The target is a lipocalin-like domain-containing protein.

Target sequence: MPLADGRLLREDGRSNGDHADRIEFTNQRYWGYEMAQGTQARQLNPDLLLGSWKMTSWMTRDVATGERREALGQDPQGIVIYTPERVIFFILRNNRTRPERLPPSDEEKIALFESMFAYSGSYTVEPDRVVHHVDMSWNQAWSGTEQVRFCSVDEHTLSYTSPPSQNPFDGREIVHEVTYVRERRQAA

Starting minibinder sequence: SEEEKREERAKKAENLAVKFVQELVKSQGKPPSEDFYQHVTMQHPNLEGAGSKVTLDDVISFLRSVAKKLSPDLEPKVQKILDEAIEEAKEIFS

Computed backbone of the complex, before any changes:
């Protein structure tokens, strides 16, 4: 979510106004046919998205210089889970403060709310991206939005890249690059 | 069209957010702390995530959150920068 520029998604609903066109991405038209035929290695295979993914890196990259910076420190906390029906997405900032007591103070509630993203929704797979159709969110303002994630995936790694946007600190053009590794069930 | 107007407002709101953060950092005379940097990184997508559906209240909430993180008591120069940004936001959505 925080990696996709919602402006690229066009929350105008018009992207969904031609549902027939988006539904045309059936199993036959999923780019998995191309992988099974061995001819198009660069397109998303929806079956590879399925499962649980643990964030290992969140970087920003300056488009002009290529310089990279950690967006949320060295050990970002995030997971994404894809089932056939939905995506579940959690990101927490490191160093979240444990409340001094329960229930937390008003200021502690605000800090906890402002240090996370969490949502769920259905999703649509396109050749170079996945679109998350948010229907449940920690921040109700995100419910009903569409969040675009340019991505690639293989057996071990899921990577998202944002469209270019302005770095809020200097106005320079940056992209966000987030990497996840597949979580695997431990052998019994 | 109405959709084009909403997209134009969203772009102006994004530009205001960038200008505001830059003015706040400049007012402190030193690089932003890592804590402040990460806070802004978490809050900035709230504007981008709303896209063309962004509202005046969304922008004002971002501005206040960032200002309060930098200056919990909103020292006078931070308060002035915040007030000016809120007024500009109101003009964008008027």
């Amino acid at each position: 979510m925080p990696l996709a520029d919602g402006r690229l998604l066009r929350e105008d609903g018009r992207s969904n106004g031609d549902h027939a066109d988006r539904i045309e991405f059936t199993n036959q038209r999923y780019w998995g046919y191309e992988m099974a035929q061995g001819t198009q290695a660069r397109q998303l295979n929806p079956d590879l998205l399925l499962g649980s993914w643990k964030m290992t890196s969140w970087m920003t990259r300056d488009v002009a210089t290529g310089e990279r910076r950690e967006a949320l420190g060295q050990d970002p906390q995030g997971i994404v889970i894809y089932t056939p029906e939905r995506v579940i997405f959690f990101i927490l900032r490191n160093n979240r403060t444990r409340p001094e007591r329960l229930p937390p103070s008003d200021e502690e509630k605000i800090a906890l709310f402002e240090s996370m993203f969490a949502y769920s929704g259905s999703y649509t797979v396109e050749p170079d991206r996945v679109v998350h159709h948010v229907d449940m969110s920690w921040n109700q303002a995100w419910s009903g939005t569409e969040q675009v994630r340019f991505c690639s995936v293989d057996e071990h790694t899921l990577s998202y890249t944002s469209p270019p946007s302005q770095n809020p600190f200097d106005g320079r053009e940056i992209v966000h690059e987030v990497t996840y590794v597949r979580e695997r069930r431990q052998a019994a | 069209s109405e959709e084009e107007k909403r997209e134009e407002r969203a772009k102006k709101a994004e530009n205001l957010a960038v200008k505001f953060v830059q003015e706040l950092v400049k007012s402190q005379g030193k690089p932003p702390s890592e804590d402040f940097y990460q806070h802004v990184t978490m809050q900035h997508p709230n504007l981008e995530g709303a896209g063309s559906k962004v509202t005046l209240d969304d922008v004002i909430s971002f501005l206040r959150s960032v200002a309060k993180k930098l200056s919990p008591d909103l020292e006078p120069k931070v308060q002035k920068i915040l007030d000016e940004a809120i007024e500009e936001a109101k003009e964008i959505f008027s």

All structures and changes in binding described here were computed predictions, and none was checked by experiment.

The first mutant carried two swaps in the binder's second helix, Asp35 to Asn and Gln43 to Arg. Asp35 had formed a salt bridge with target Arg93, while Gln43 had rested against target Glu114 and hydrogen-bonded to its backbone. The predicted effect was strongly negative, and the starting design remained the current lead. The mutant could not be placed reliably on the target. Losing the salt bridge may have contributed, but the two swaps could not be judged separately.

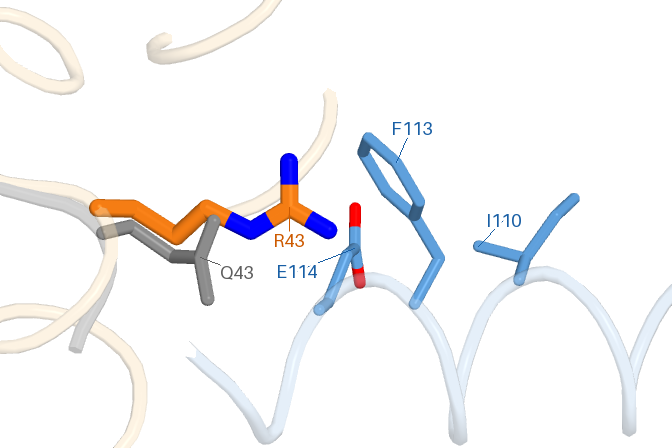
Gln43 to Arg, overlaid on the starting pose, with the old side chain gray, the new one orange, and target Ile110, Phe113 and Glu114 blue. Throughout, dashed lines are the polar contacts of just the one model drawn; the description keeps to bonds found in a majority of the models.

Thr41 to Met changed a second-helix residue that lay against target Leu72. This had a large negative predicted effect. No dependable binding arrangement emerged, possibly because the longer side chain was hard to accommodate where a compact one had sat.

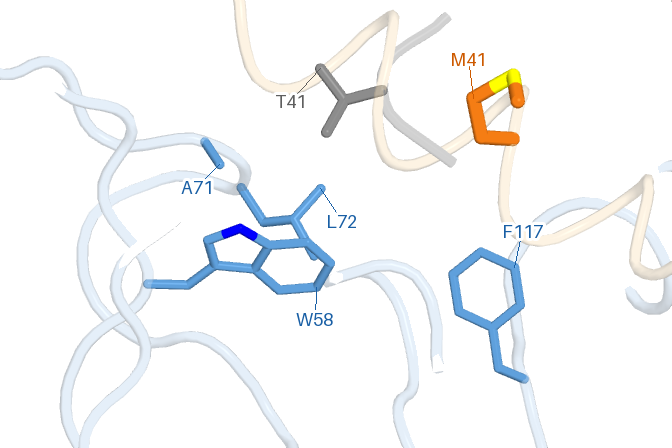
Thr41 to Met, overlaid on the starting pose near target Trp58, Ala71, Leu72 and Phe117.

Next, His39 to Asp in the second helix was paired with Gly51 to Asn in the following loop. His39 had leaned on target Glu114, and Gly51 had only grazed target Arg7. The prediction was sharply negative, with no convincing docked structure. Repulsion between Asp39 and target Glu114 was a plausible cause, although replacing a flexible loop glycine could also have mattered.

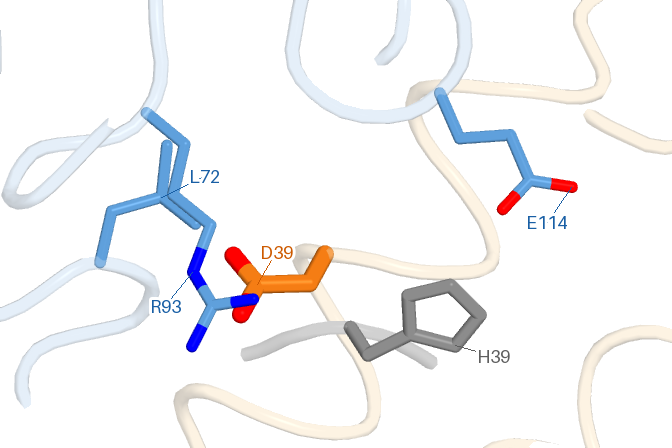
His39 to Asp, overlaid on the starting pose beside target Leu72, Arg93 and Glu114.

Phe36 to Gln replaced a second-helix ring that sat against target Phe169. The predicted effect was negative. Gln36 made no lasting contact, and the binder adopted a different pose, suggesting that the aromatic contact had helped to orient it.

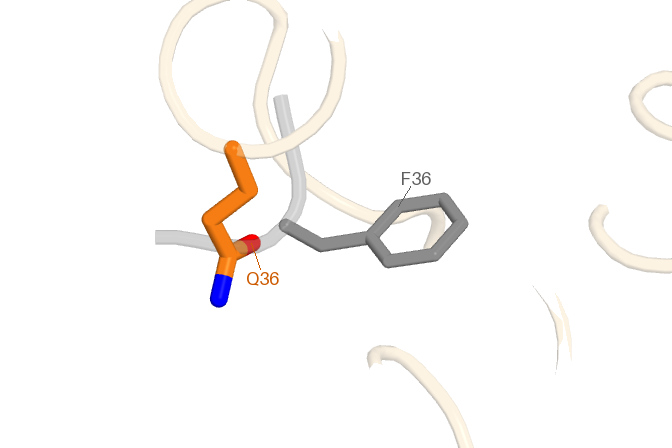
Phe36 to Gln, with the earlier binder superimposed on the mutant's pose.

In the first helix, Gln22 to Arg altered a residue that touched target Phe169 and Asp170 and hydrogen-bonded to the Asp170 backbone. The computed effect was heavily negative. Despite the nearby acid, no reliable complex emerged, so glutamine's size and neutral amide may have suited this target loop better than a long, charged side chain.

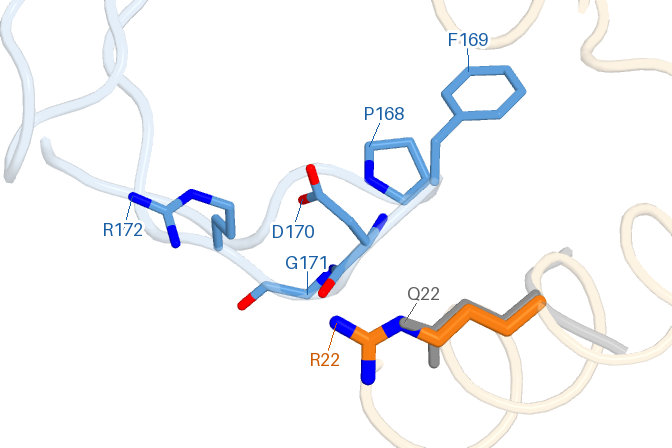
Gln22 to Arg, overlaid on the starting pose along target Pro168 to Arg172.

Another mutant combined Asn15 to Ser in the first helix with Ala50 to Leu at the end of the second. Asn15 had brushed target Gln166, and Ala50 had no consistent partner. The predicted effect was strongly positive, and this mutant became the current lead, carrying both swaps forward. Ser15 still only brushed Gln166, but Leu50 settled against target Ala141 and Trp142. Nearby, binder Asn46 gained contact with target Trp138, a hydrogen bond to Asn139 and a backbone hydrogen bond to Trp142, while binder Pro45 left target Phe117. Covering a nonpolar patch with leucine was an attractive explanation, though neither swap was tried alone.

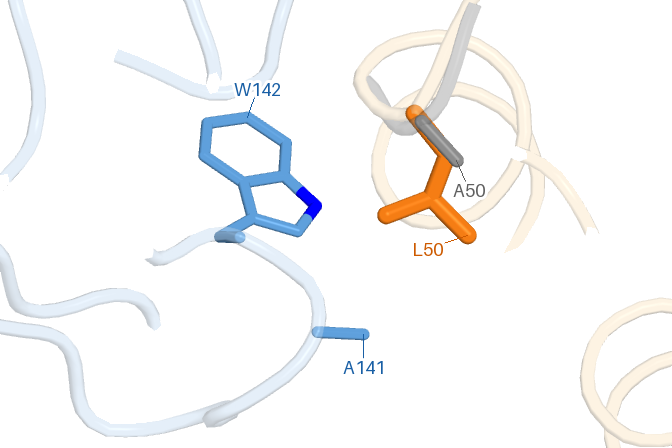
Ala50 to Leu beside target Ala141 and Trp142.

Asp58 to Leu changed a third-helix residue that had just reached target Ala141. Against the new lead, the predicted effect was negative. Leu58 made fuller contact with Ala141, so the contacts did not explain the loss.

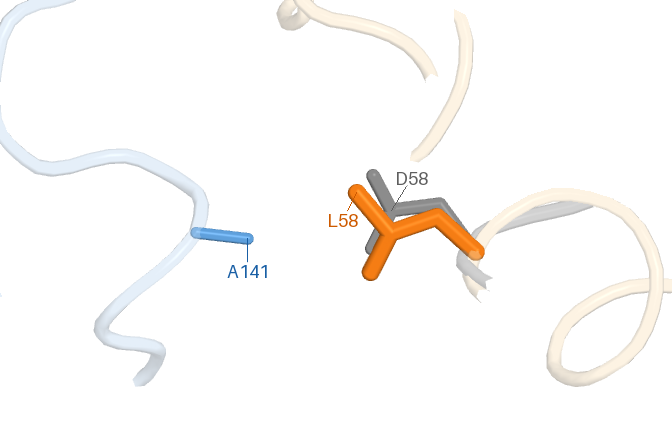
Asp58 to Leu next to target Ala141.

Gly49, late in the second helix, had a backbone hydrogen bond to target Gln147. Swapping Gly49 to Trp produced a large negative predicted effect. The indole met target Pro2 and Trp142, but the binder shifted. Its Glu7 gained a salt bridge with target Arg10, while its Glu34 and Tyr37 lost target Arg69 and its Gln22 lost target Asp170. Making room for the ring apparently pulled established contacts apart.

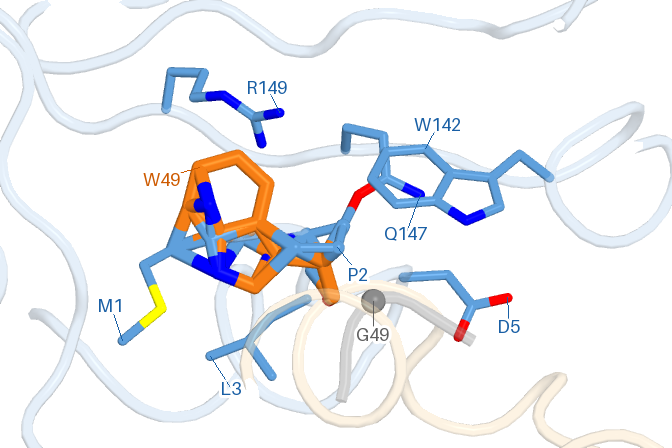
Gly49 to Trp among target Pro2, Trp142, Gln147 and their neighbors.

Met42 to His altered a second-helix residue nestled among target Leu72, Arg93, Ser115, Met116 and Phe117. The effect on predicted binding was severely negative, and the binder's placement became uncertain. A rigid, polar ring was probably a poor substitute for a flexible, nonpolar chain in this pocket.

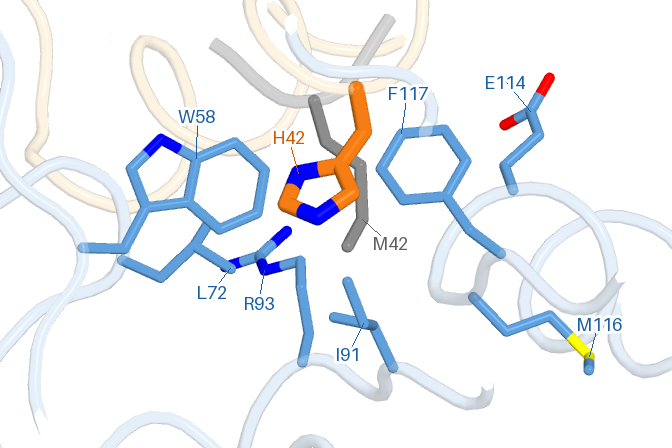
Met42 to His, overlaid on the lead's pose among target Leu72, Arg93, Met116 and Phe117.

Gln38 to Glu, one turn earlier, changed a residue that touched target Leu72 and hydrogen-bonded to Arg93. The predicted effect was roughly neutral, and the swap was not kept. Glu38 retained Leu72, formed a salt bridge with Arg93 and hydrogen-bonded to the backbone of target Gly73. The cost of stripping water from a carboxylate may have offset these gains.

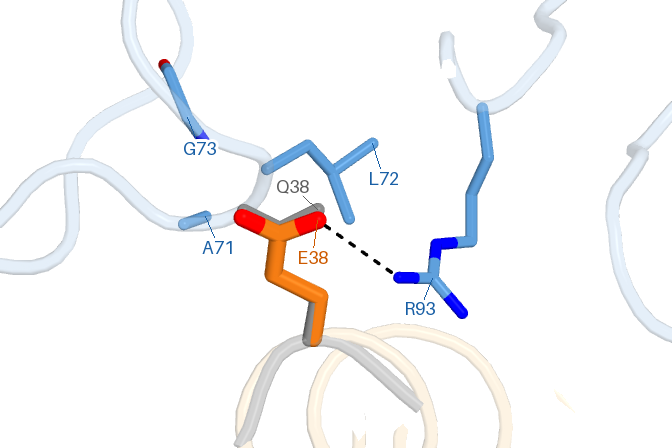
Gln38 to Glu with target Ala71, Leu72, Gly73 and Arg93.

Met42 to Thr revisited the side chain lodged between target Leu72, Arg93 and the stretch from Ser115 to Phe117. The prediction came out strongly negative, without a trustworthy pose. Threonine was likely too short to fill the site, and together with histidine it suggested a need for methionine's reach and nonpolar character.

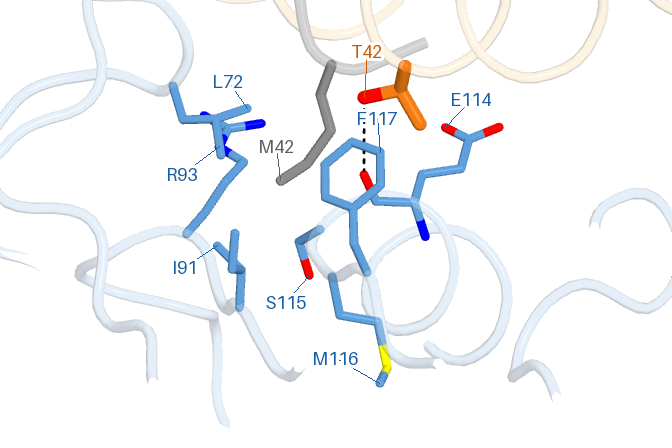
Met42 to Thr among target Leu72, Arg93, Ser115, Met116 and Phe117.

Gln22 to Glu then came with Gln43 to His. In the current lead, Gln22 lay against target Phe169 and Asp170, and Gln43 still held the backbone of target Glu114. Together the swaps had a large negative predicted effect and left no well-defined complex. Glu22 may have repelled Asp170, or His43 may have missed the backbone hydrogen bond.

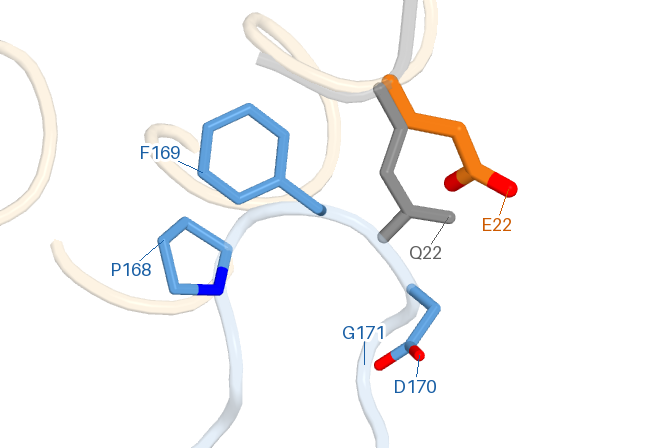
Gln22 to Glu, overlaid on the lead's pose along target Pro168 to Gly171.

Ala10 to Thr involved a first-helix position with no persistent target contact. The modelled effect was strongly negative. Thr10 found no partner either, but the binder moved, separating its Gln22 and Val25 from target Phe169, and Gln22 from Asp170 too. The beta-branched side chain may have disturbed the helix or its packing, acting on the interface from a distance.

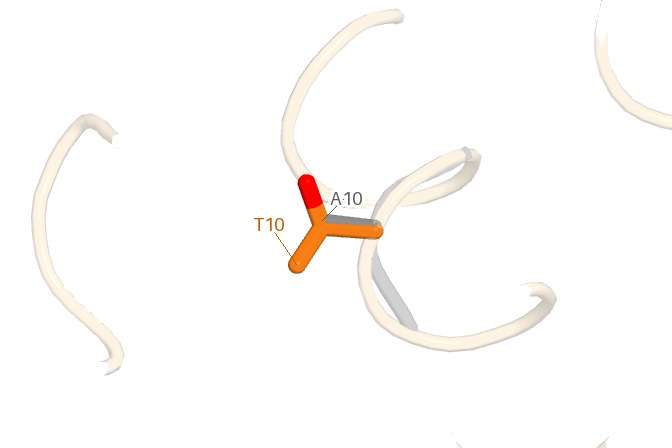
Ala10 to Thr, with the earlier binder superimposed on the mutant's pose.

Thr41 to Phe replaced a second-helix residue that now rested on target Ala71. The predicted effect was negative. The ring reached target Thr60, Pro168, Phe169, Ile174 and His176, but binder Asn46 lost its backbone hydrogen bond to target Trp142. As with methionine, extra bulk here seemed to cost more than it returned.

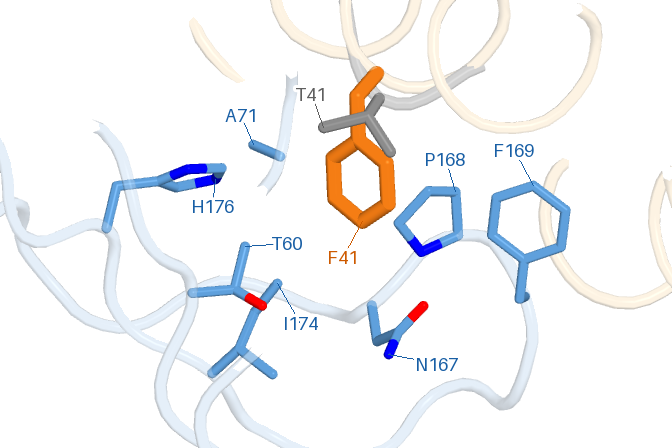
Thr41 to Phe amid target Thr60, Ala71, Pro168, Phe169, Ile174 and His176.

A turn further along, Pro45 to Glu changed a residue that touched target Leu3. The predicted effect was positive, and the swap joined the current lead. Glu45 lay against target Phe117 and His176 and hydrogen-bonded to the histidine. The pose shifted, bringing binder Gln38 against target Arg93 and taking binder Thr41 off Ala71. The new hydrogen bond probably helped, and removing a proline may also have relaxed the helix.

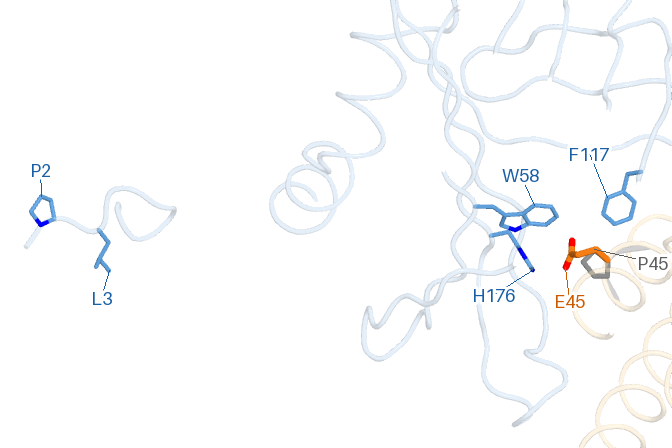
Pro45 to Glu with target Leu3, Trp58, Phe117 and His176.

Gln43 to Asp was combined with Asp58 to Pro. Gln43 had contacted target Glu114 and bonded to its backbone, while Asp58 had skimmed target Ala141. The pair's predicted effect was negative, and neither swap was kept. Asp43 lost the hydrogen bond and put its charge near that of Glu114, and Pro58 made no stable contact. Charge repulsion, a proline straining the third helix, or both could have been responsible.

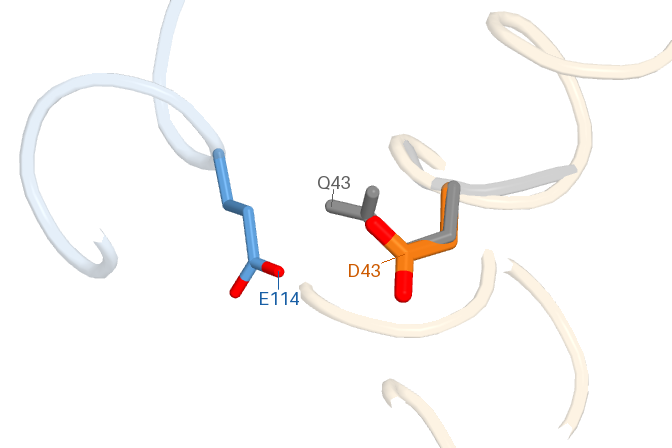
Gln43 to Asp near target Glu114, with the earlier binder superimposed on the mutant's pose.

The best design overall carried Asn15 to Ser, Pro45 to Glu and Ala50 to Leu. Their combined predicted effect relative to the start was strongly positive, and the interface was modelled with confidence.

Final sequence: SEEEKREERAKKAESLAVKFVQELVKSQGKPPSEDFYQHVTMQHENLEGLGSKVTLDDVISFLRSVAKKLSPDLEPKVQKILDEAIEEAKEIFS

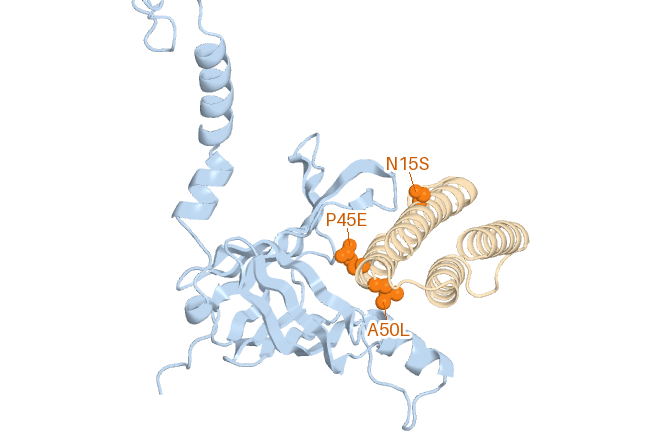
The final complex, with the target pale blue, the binder pale orange, and binder Ser15, Glu45 and Leu50 as orange spheres.

For this target, the predictions favored nonpolar contact at three places. Binder Val18, Val21, Val25, Val40 and the aromatic Phe36 and Tyr37 surrounded target Pro168 and Phe169. A long, flexible Met42 filled the pocket by target Leu72 and Phe117. Leu50 covered target Ala141 and Trp142, although its apparent benefit was seen only alongside Ser15.

Around these, the favored design matched polar groups to specific partners: acids at binder positions 34 and 35 for target Arg69 and Arg93, Glu45 for target His176, and Asn46 for target Asn139 and Trp142. It kept neutral glutamines at 22 and 43, while position 38 accepted either Gln or Glu. The predictions argued against bulk at binder positions 41 and 49, threonine at 10 and leucine at 58, and, less certainly because those swaps came in pairs, against acids facing target Glu114 or Asp170. Added contacts alone did not reliably improve predicted binding, especially when a larger side chain displaced interactions elsewhere.